The binder covers a mostly helical surface of a winged helix DNA-binding domain-containing protein from Sphingomonadaceae. This surface takes in a helix near the target's N-terminus, the loop that follows it and part of the C-terminal helix, and it displays leucine, methionine and phenylalanine side chains among polar ones. All structures and binding outcomes described here are computed predictions, with no affinity measurements behind them.

Target sequence: MPHRSFARMESCRKLVTMRKTLGDALGYRHCASPIWDMLLELYVAEREKRIVYLWSLCSFANVPFSTACRKVTEMEEIGLVRRNLEHRDRRGVEVTLTDNGEALIASVLDRFAEI

Starting design, a 65-residue minibinder: SPSSEDEEEENTPEGRELRRRLRAVLRKLKRQLSPSQFRYALEYLRENGKDFSPSMKRIIEDALQ

Here is the predicted structure of the unmutated complex.
């Protein structure tokens, strides 16, 4: 239903804003969740029709770059994201949510909206 | 029940500043979010906060009540 998709995107924007507000105020070392940060960014980017490259996703995560890269590998191994080769511009590997990753984020966003 | 860790954390400039920032950000979020969304933010901090002192955790738990 289109209403659920709209509610999910509204919840996602609020969740992203909430997380940024907390991180900016308290410092990301105290309240970062790099897997969640990266999954939420991938969810937003898909709806904004933006391509997310591995390097930019890992830079987004507010943890050391090598730590973020290991987390992307972990998410891929458990089926939440996939890496896609991109021949178009040599900017590197695209990362997208799998169907399982999409479903996981959607369920969290639905719970955020329902209370 | 206070401990030496609680007293040490409360006495550092960094600890006092972090508590101040927590209270300020919680006031800001309470104004911006619905009651249920604000509770979600508090639960997020409880579950994802790293290296929070007992006094920081107490602020979060008090807000959940």
């Amino acid at each position: 239903m289109p209403h659920r998709s709209f509610a999910r995107m509204e919840s996602c924007r609020k969740l992203v804003t909430m997380r940024k507000t907390l991180g900016d105020a308290l410092g990301y070392r105290h309240c970062a969740s790099p897997i969640w940060d990266m999954l939420l960014e991938l969810y937003v980017a898909e709806r904004e029709k933006r391509i997310v490259y591995l390097w930019s996703l890992c830079s987004f995560a507010n943890v050391p770059f090598s730590t973020a890269c290991r987390k992307v590998t972990e998410m891929e191994e458990i089926g939440l994201v996939r890496r896609n080769l991109e021949h178009r511009d040599r900017r590197g590997v695209e990362v997208t949510l799998t169907d399982n990753g999409e479903a996981l984020i959607a369920s969290v966003l639905d719970r955020f909206a329902e209370i | 029940s206070p401990s030496s860790e609680d007293e040490e954390e409360e006495n550092t400039p960094e600890g006092r500043e972090l508590r101040r920032r927590l209270r300020a950000v919680l006031r800001k979020l309470k104004r911006q979010l619905s009651p249920s969304q604000f509770r979600y933010a508090l639960e997020y901090l409880r579950e994802n906060g790293k290296d929070f002192s007992p006094s920081m955790k107490r602020i979060i738990e008090d807000a959940l009540q």

In the starting model, the binder's first helix lies along the target from Met18 to His30. Its second helix meets target Leu15, Met18, Leu22, Cys31, Phe112 and Ile115, and the loop after it rests against target His30. Each step applies one or two mutations, chosen by a script, to the best design so far and is compared with that design.

## Step 1: Gln37Met

Gln37, in the binder's second helix, touches target Phe112. Replacing it with methionine is predicted to be harmless but no real help, so the starting design stays. Met37 reaches target Ser11, Lys14 and Leu15 as well as Phe112, and binder Tyr40 gains a hydrogen bond to target Trp36. Binder Leu18, however, loses target His30, and the gains and the loss may offset each other.

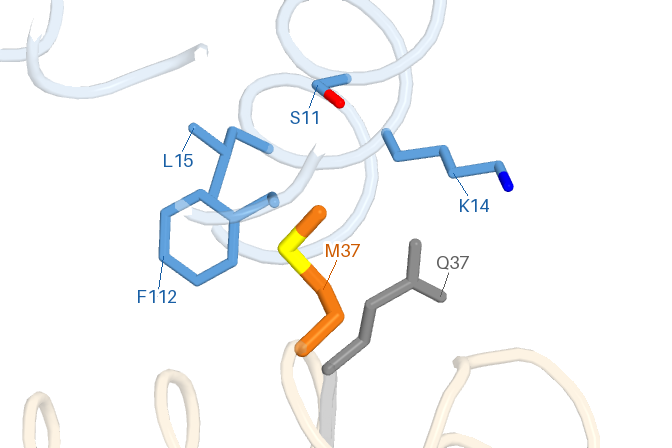
Gln37Met beside target Ser11, Lys14, Leu15 and Phe112, with the old side chain in gray, the new one in orange and the target's residues in blue. In every panel, a dashed line is a polar contact in that particular model; the text follows the consensus of the predictions, so the two can differ.

## Step 2: Arg21Val and Gln37Val

Binder Arg21, in the first helix, only grazes target Ala25 and Leu26, while binder Gln37 meets target Phe112. With valine at both positions, predicted affinity decreases sharply, and the pair is discarded. The binder cannot be placed reliably on the target. Valine is short and branches at its beta carbon, which tends to suit helices poorly, but either mutation could be responsible.

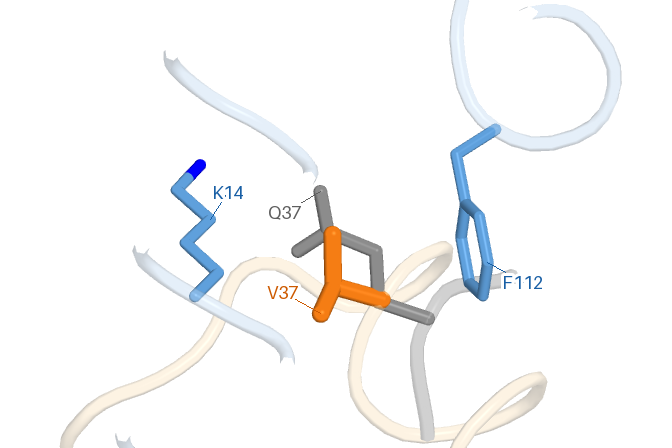
Gln37Val with target Lys14 and Phe112.

## Step 3: Val25Thr

Val25, in the binder's first helix, sits against target Thr21, Leu22 and Ala25. Threonine here is predicted to impair binding and is not kept. Thr25 retains only target Ala25, and binder Lys28 loses target Thr21. Since threonine has nearly the shape of valine, the likely trouble is the hydroxyl that replaces a methyl group in a largely nonpolar spot.

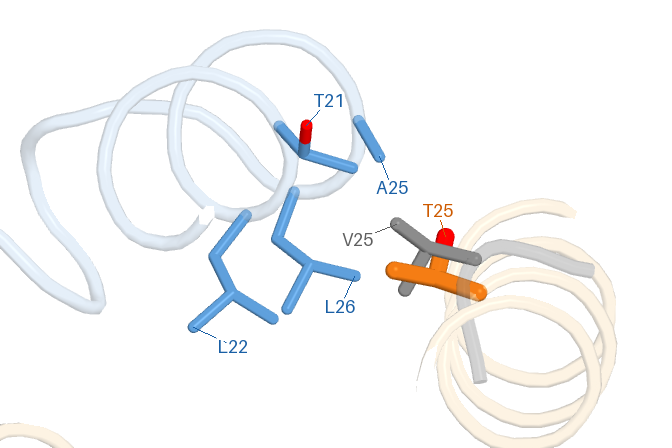
Val25Thr with target Thr21, Leu22, Ala25 and Leu26.

## Step 4: Tyr44Ile

Tyr44, in the binder's second helix, contacts target Leu22 and forms a hydrogen bond to the backbone of target Cys31. The change to isoleucine is computed to be highly unfavorable, so tyrosine stays. No dependable model of the complex emerges. Isoleucine is hydrophobic, but probably lacks the reach and flat face that an aromatic ring offers here.

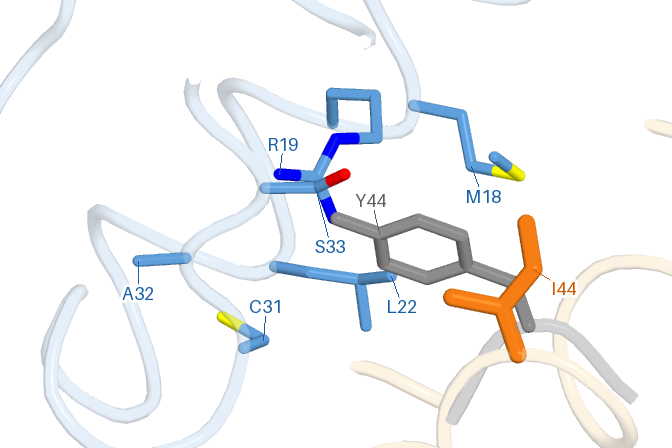
Tyr44Ile with target Met18, Arg19, Leu22 and Cys31 through Ser33.

## Step 5: Tyr44Arg

Arginine now replaces the same binder tyrosine, which lies between target Leu22 and the Cys31 backbone. Predicted affinity decreases steeply, and the mutation is dropped. The binder's position is again uncertain. Arginine is long enough, but it would bring a positive charge close to the target's nonpolar Leu22 and like-charged Arg19, a plausible mismatch.

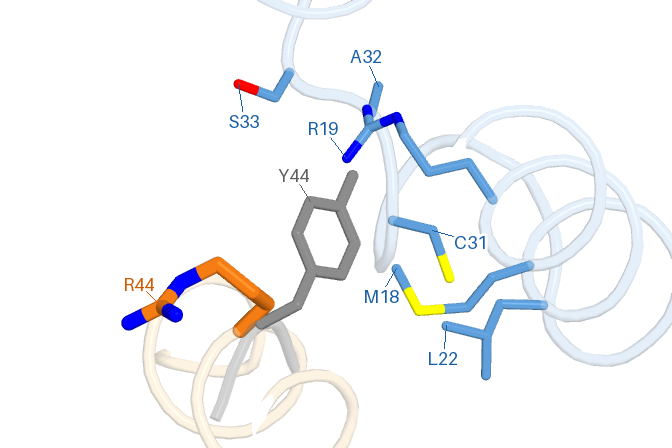
Tyr44Arg with target Met18, Arg19, Leu22 and Cys31 through Ser33.

## Step 6: Arg21Met and Lys50Glu

Binder Arg21 brushes target Ala25 and Leu26. Binder Lys50, in the loop, lies against target His30 and hydrogen-bonds to it through its own backbone. Together, the mutations are predicted to be very harmful, and neither is kept. There is no trustworthy bound structure to inspect. Glutamate could in principle make the same backbone bonds, so the old contacts do not explain the result or single out either mutation.

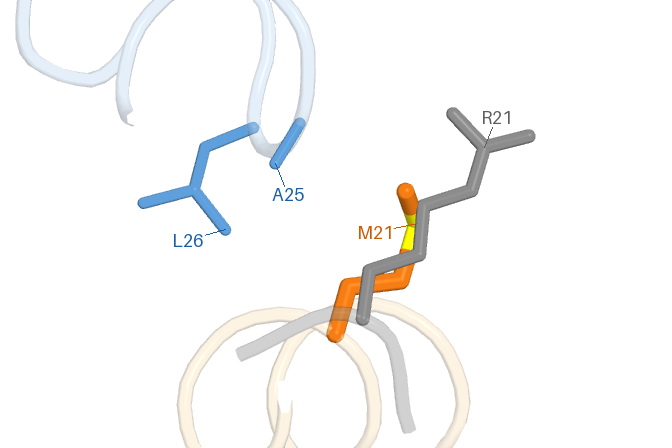
Arg21Met with target Ala25 and Leu26.

## Step 7: Leu18Glu

Leu18, in the binder's first helix, rests on target Leu26 and His30. Glutamate in its place is predicted to impair binding severely and is rejected. The prediction no longer settles on a convincing complex. A carboxylate is costly to remove from water and likely makes a poor cover for the target's leucine.

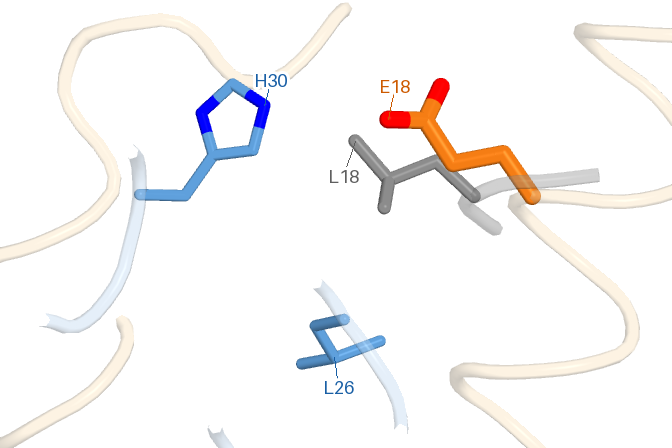
Leu18Glu with target Leu26 and His30.

## Step 8: Gln37Ile

Isoleucine replaces binder Gln37, the neighbor of target Phe112. This is computed to be strongly unfavorable, leaving the starting design in place. Ile37 touches target Lys14 and Phe112, and binder Leu33 picks up target Met18, but binder Tyr44 loses target Leu22. Methionine was tolerated here, so the problem is probably shape: the shorter, beta-branched isoleucine misses target Ser11 and Leu15 and may disturb how the helix sits.

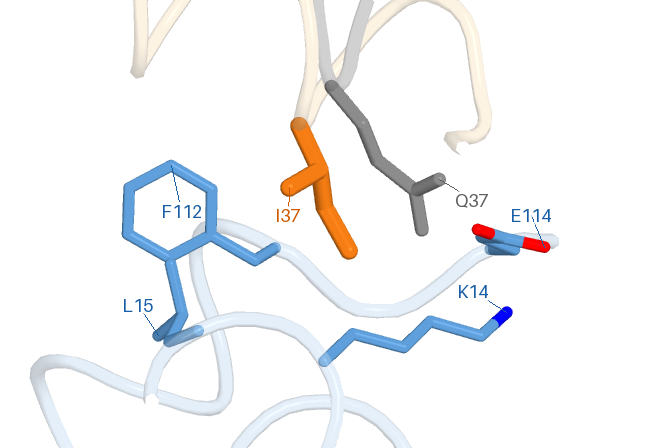
Gln37Ile with target Lys14, Leu15, Phe112 and Glu114.

## Step 9: Gly49Met

Gly49, in the binder's loop, makes only glancing contact with target His30. With methionine there, predicted affinity is essentially unchanged, and the mutation is not adopted. Met49 meets target Leu26, His30 and Cys31. Binder Gln37 also gains a hydrogen bond to the backbone of target Phe112, and binder Tyr40 reaches target Val108. The contacts do not explain the lack of benefit, though giving up a flexible loop glycine may carry a cost.

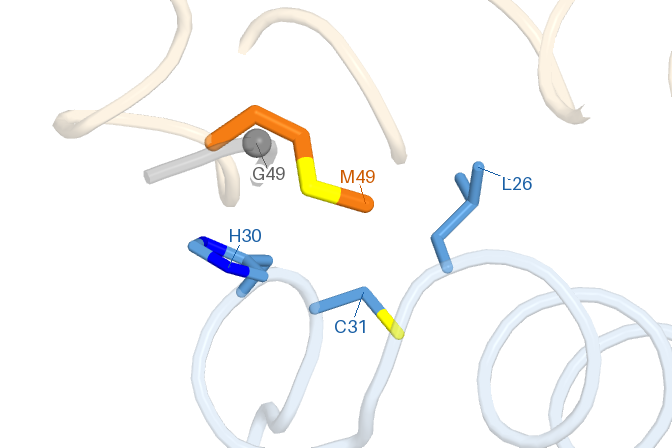
Gly49Met with target Leu26, His30 and Cys31.

## Step 10: Tyr40Ala and Phe52His

Tyr40, in the binder's second helix, spans target Leu15, Met18 and Phe112, while Phe52 in the binder's loop leans on target His30. Predicted affinity decreases greatly with this pair, which is set aside. The binder has no well-defined placement. Alanine removes a ring from a hydrophobic patch and histidine makes the loop contact more polar; either could contribute.

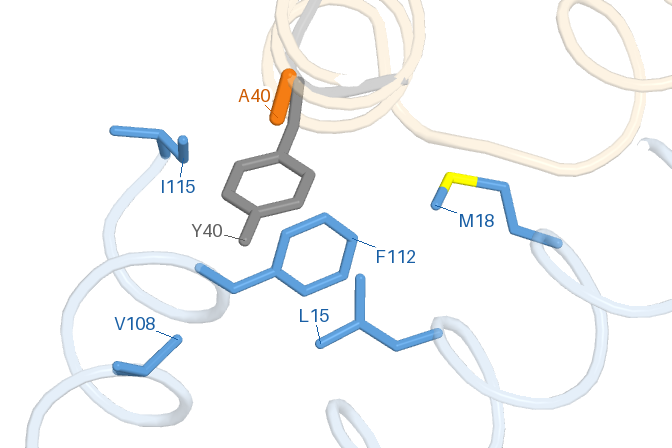
Tyr40Ala with target Leu15, Met18, Val108, Phe112 and Ile115.

## Step 11: Lys28Tyr and Gln37Ile

Lys28, in the binder's first helix, touches target Thr21, and binder Gln37 touches target Phe112. The combination is predicted to be very harmful and is not carried forward. It yields no credible binding arrangement. Gln37Ile alone was enough for a large predicted loss in step 8, so little can be said of Tyr28 except that it offers no rescue.

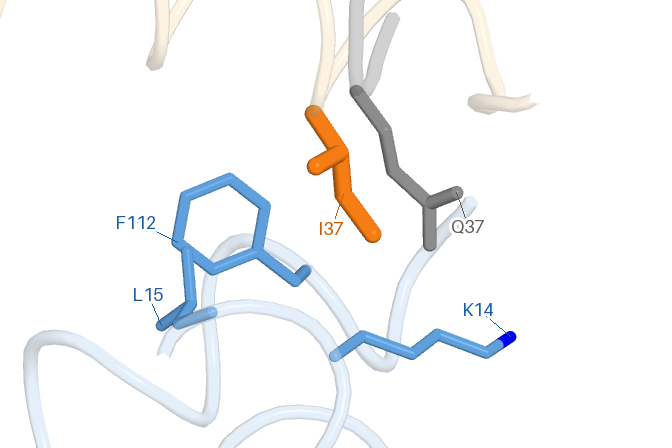
Gln37Ile with target Lys14, Leu15 and Phe112.

## Step 12: Ser36Ala and Tyr44Phe

Ser36, in the binder's second helix, contacts target Ile115. Binder Tyr44 has its contact with target Leu22 and its hydrogen bond to the Cys31 backbone. This pair is predicted to improve binding, and the variant becomes the best design so far.

Ala36 keeps target Ile115. Phe44 gives up the hydrogen bond but nestles among target Arg19, Leu22, Cys31 and Ser33, and binder Tyr40 gains target Val108. The ring may seat more snugly without its hydroxyl, and alanine favors a helix and suits a nonpolar neighbor. Neither mutation is tested alone, so the credit cannot be divided.

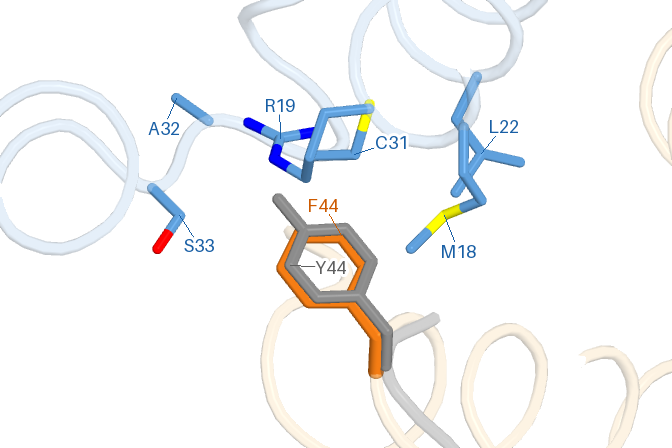
Tyr44Phe with target Met18, Arg19, Leu22 and Cys31 through Ser33.

## Step 13: Phe44Gln

Glutamine replaces the binder's new Phe44, which sits among target Arg19, Leu22, Cys31 and Ser33. The swap is computed to be very unfavorable, so phenylalanine remains. Gln44 holds no lasting contact with the target. Binder Asn48 reaches target Cys31, but binder Leu18 loses target His30, and binder Tyr40 loses target Met18 and Val108. Taken with the isoleucine and arginine results, this suggests that the site needs an aromatic ring.

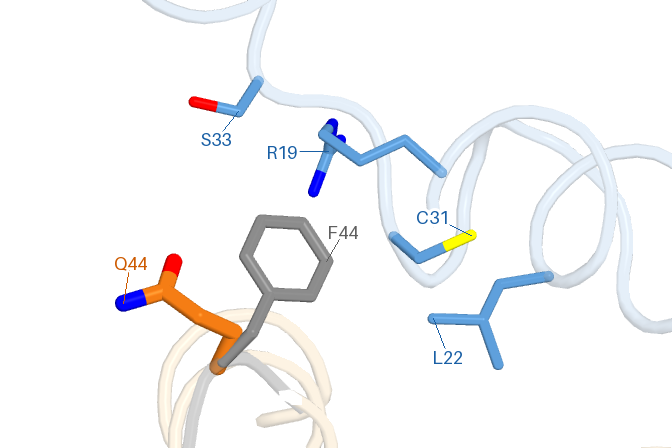
Phe44Gln with target Arg19, Leu22, Cys31 and Ser33.

## Step 14: Leu45Asn

Leu45, in the binder's second helix, presses against target Leu22. With asparagine there, predicted affinity decreases, and the leucine is retained. The binder shifts, with Asn45 hydrogen-bonding to target Arg19 and touching Cys31. Binder Leu33 and Phe38 now meet target Met18, and binder Gln37 meets Ile115. However, binder Tyr40 leaves target Leu15 and Met18, and binder Phe44 leaves Arg19. The new polar contact apparently does not repay the lost nonpolar fit.

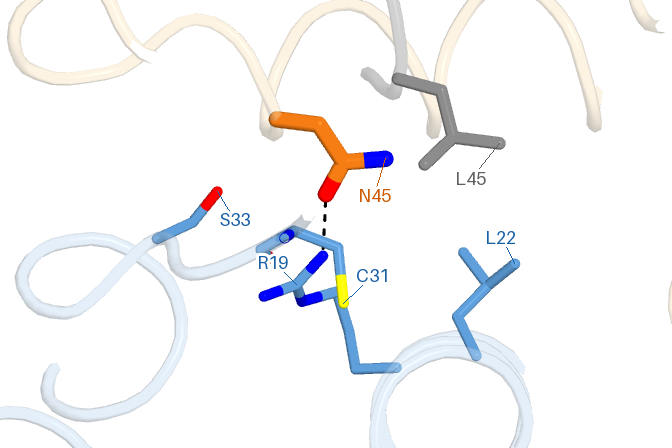
Leu45Asn with target Arg19, Leu22, Cys31 and Ser33, the old binder superimposed on the new.

## Step 15: Leu22Pro

The binder's own Leu22, in its first helix, touches target Leu26. Proline here is predicted to impair binding badly and is discarded. The complex cannot be modelled with any certainty. Proline lacks the backbone NH needed for helical hydrogen bonding, so it probably distorts the helix as well as removing the leucine contact.

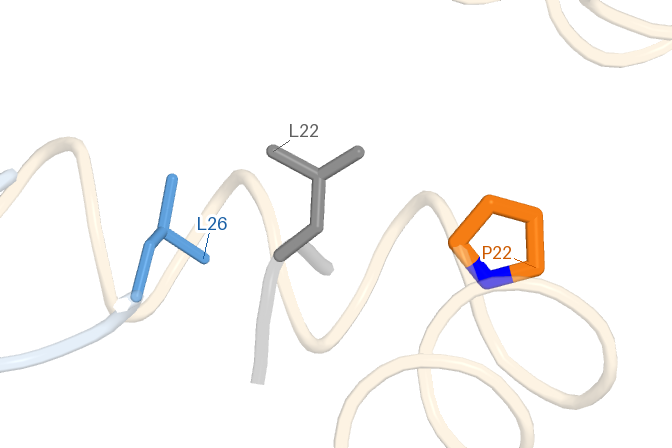
The binder's Leu22Pro with target Leu26, the variant superimposed on the earlier design.

## Step 16: Leu29Tyr and Asn48Asp

Leu29, in the binder's first helix, fits against target Met18, Thr21 and Leu22. Asn48, in its second helix, skims target His30 through Ser33. The two mutations together are computed to be strongly unfavorable and are not kept.

Tyr29 touches only target Met18, also hydrogen-bonding to its backbone. Asp48 forms a salt bridge with target Arg19 and a hydrogen bond with Ser33. Other contacts appear, including binder Phe44 with target Trp36, but binder Val25 loses target Ala25, and binder Tyr40 loses target Leu15 and Met18. The polar gains seem unable to offset the disturbed hydrophobic packing, though which mutation disturbs it is unresolved.

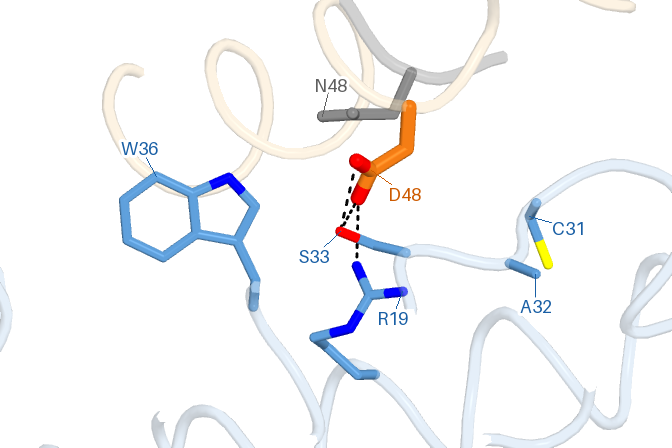
Asn48Asp with target Arg19, Cys31, Ala32, Ser33 and Trp36.

## Step 17: Gln37His and Leu45Phe

Binder Gln37 contacts target Phe112, and binder Leu45 contacts target Leu22. Putting rings at both positions is predicted to be highly harmful, so the step 12 design stands. The binder moves: His37 meets target Phe112 and Ile115, while Phe45 meets Arg19, Leu22 and Cys31. Binder Tyr40 trades target Leu15 and Met18 for Ile115 and a hydrogen bond to the Val108 backbone, and binder Lys28 loses target Thr21. Either ring may be pushing the second helix out of place.

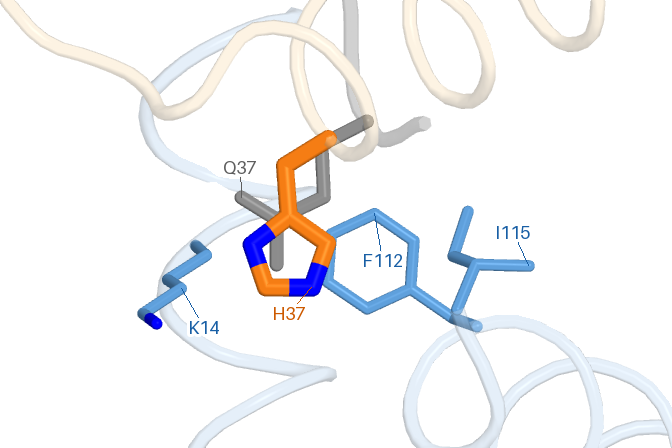
Gln37His with target Lys14, Phe112 and Ile115.

## Step 18: Tyr40Val

In the best design so far, binder Tyr40 covers target Leu15, Met18, Val108 and Phe112. Predicted affinity decreases markedly with valine, and tyrosine stays. Val40 reaches only target Phe112. Binder Gln37 gains contact and a hydrogen bond with target Ile115, but at the far end of the interface binder Leu18 loses target His30, as do the hydrogen bonds from binder Lys50. The large ring probably helps to seat the whole binder.

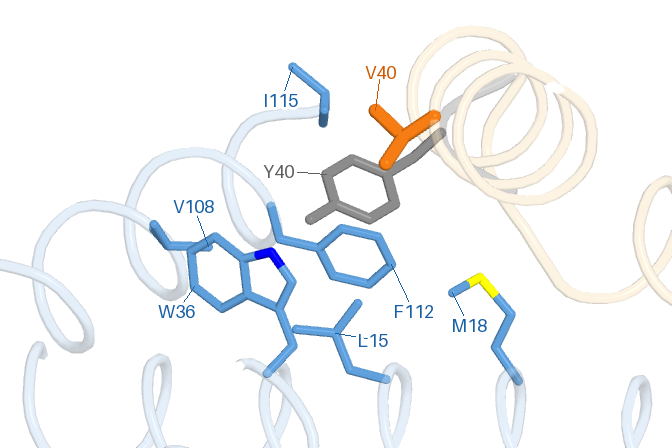
Tyr40Val with target Leu15, Met18, Trp36, Val108, Phe112 and Ile115.

## Step 19: Gln37Met

Methionine again replaces binder Gln37 beside target Phe112, now in a design carrying Ala36 and Phe44. The mutation is predicted to be helpful and is kept. Met37 touches target Ser11, Lys14, Leu15 and Phe112, as in step 1. Binder Tyr40 loses target Val108, but this time binder Leu18 holds on to target His30. The long, flexible side chain likely fills this patch well, with a benefit that depends on the surrounding residues.

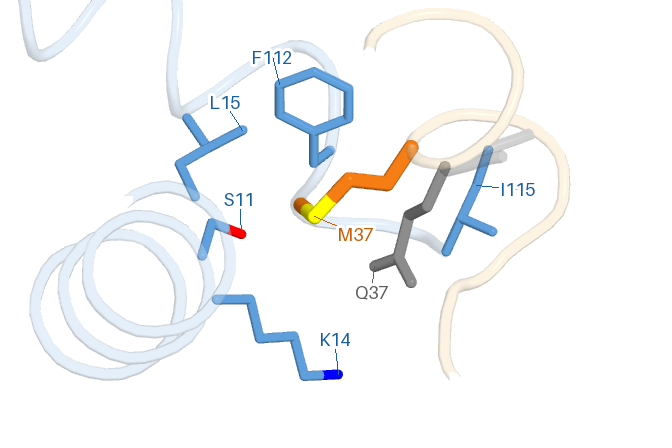
Gln37Met with target Ser11, Lys14, Leu15, Phe112 and Ile115.

## The resulting design

The best design overall carries Ser36Ala, Gln37Met and Tyr44Phe. Its predicted binding is far better than that of the starting design, and its interface is modelled with confidence.

Final sequence: SPSSEDEEEENTPEGRELRRRLRAVLRKLKRQLSPAMFRYALEFLRENGKDFSPSMKRIIEDALQ

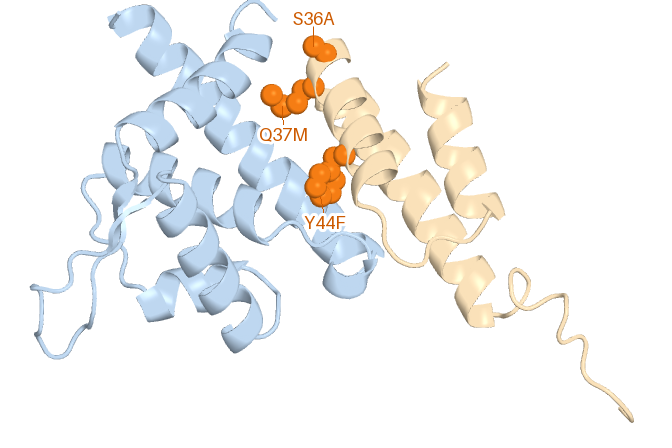
The whole final complex, with the target in pale blue, the binder in pale orange and the side chains that differ from the start as orange spheres.

## What this target wants

The predictions favor a continuous nonpolar face over target Leu15, Met18, Leu22, Leu26 and Phe112. On the binder's second helix, they favor a large ring such as tyrosine at position 40, an aromatic ring at 44 and leucine at 45. Phenylalanine at 44 does well alongside Ala36, without tyrosine's hydrogen bond. In that setting, position 37 prefers a long, unbranched methionine that reaches from target Phe112 to Ser11 and Leu15.

On the binder's first helix, the predictions favor keeping Leu18 and Leu22 against target Leu26, and Val25 against target Thr21, Leu22 and Ala25. Binder Leu29 and the loop residues Lys50 and Phe52 also keep their contacts in the final model, but they are only mutated in pairs, so their individual needs are less certain.

The predictions argue against polar or charged replacements at binder positions 18, 25, 44 and 45, beta-branched residues at 37, 40 and 44, and proline within the first helix. Extra contacts are not enough in themselves: the variants that gain polar bonds while drawing binder Tyr40 away from target Leu15 and Met18 are all predicted to bind less well.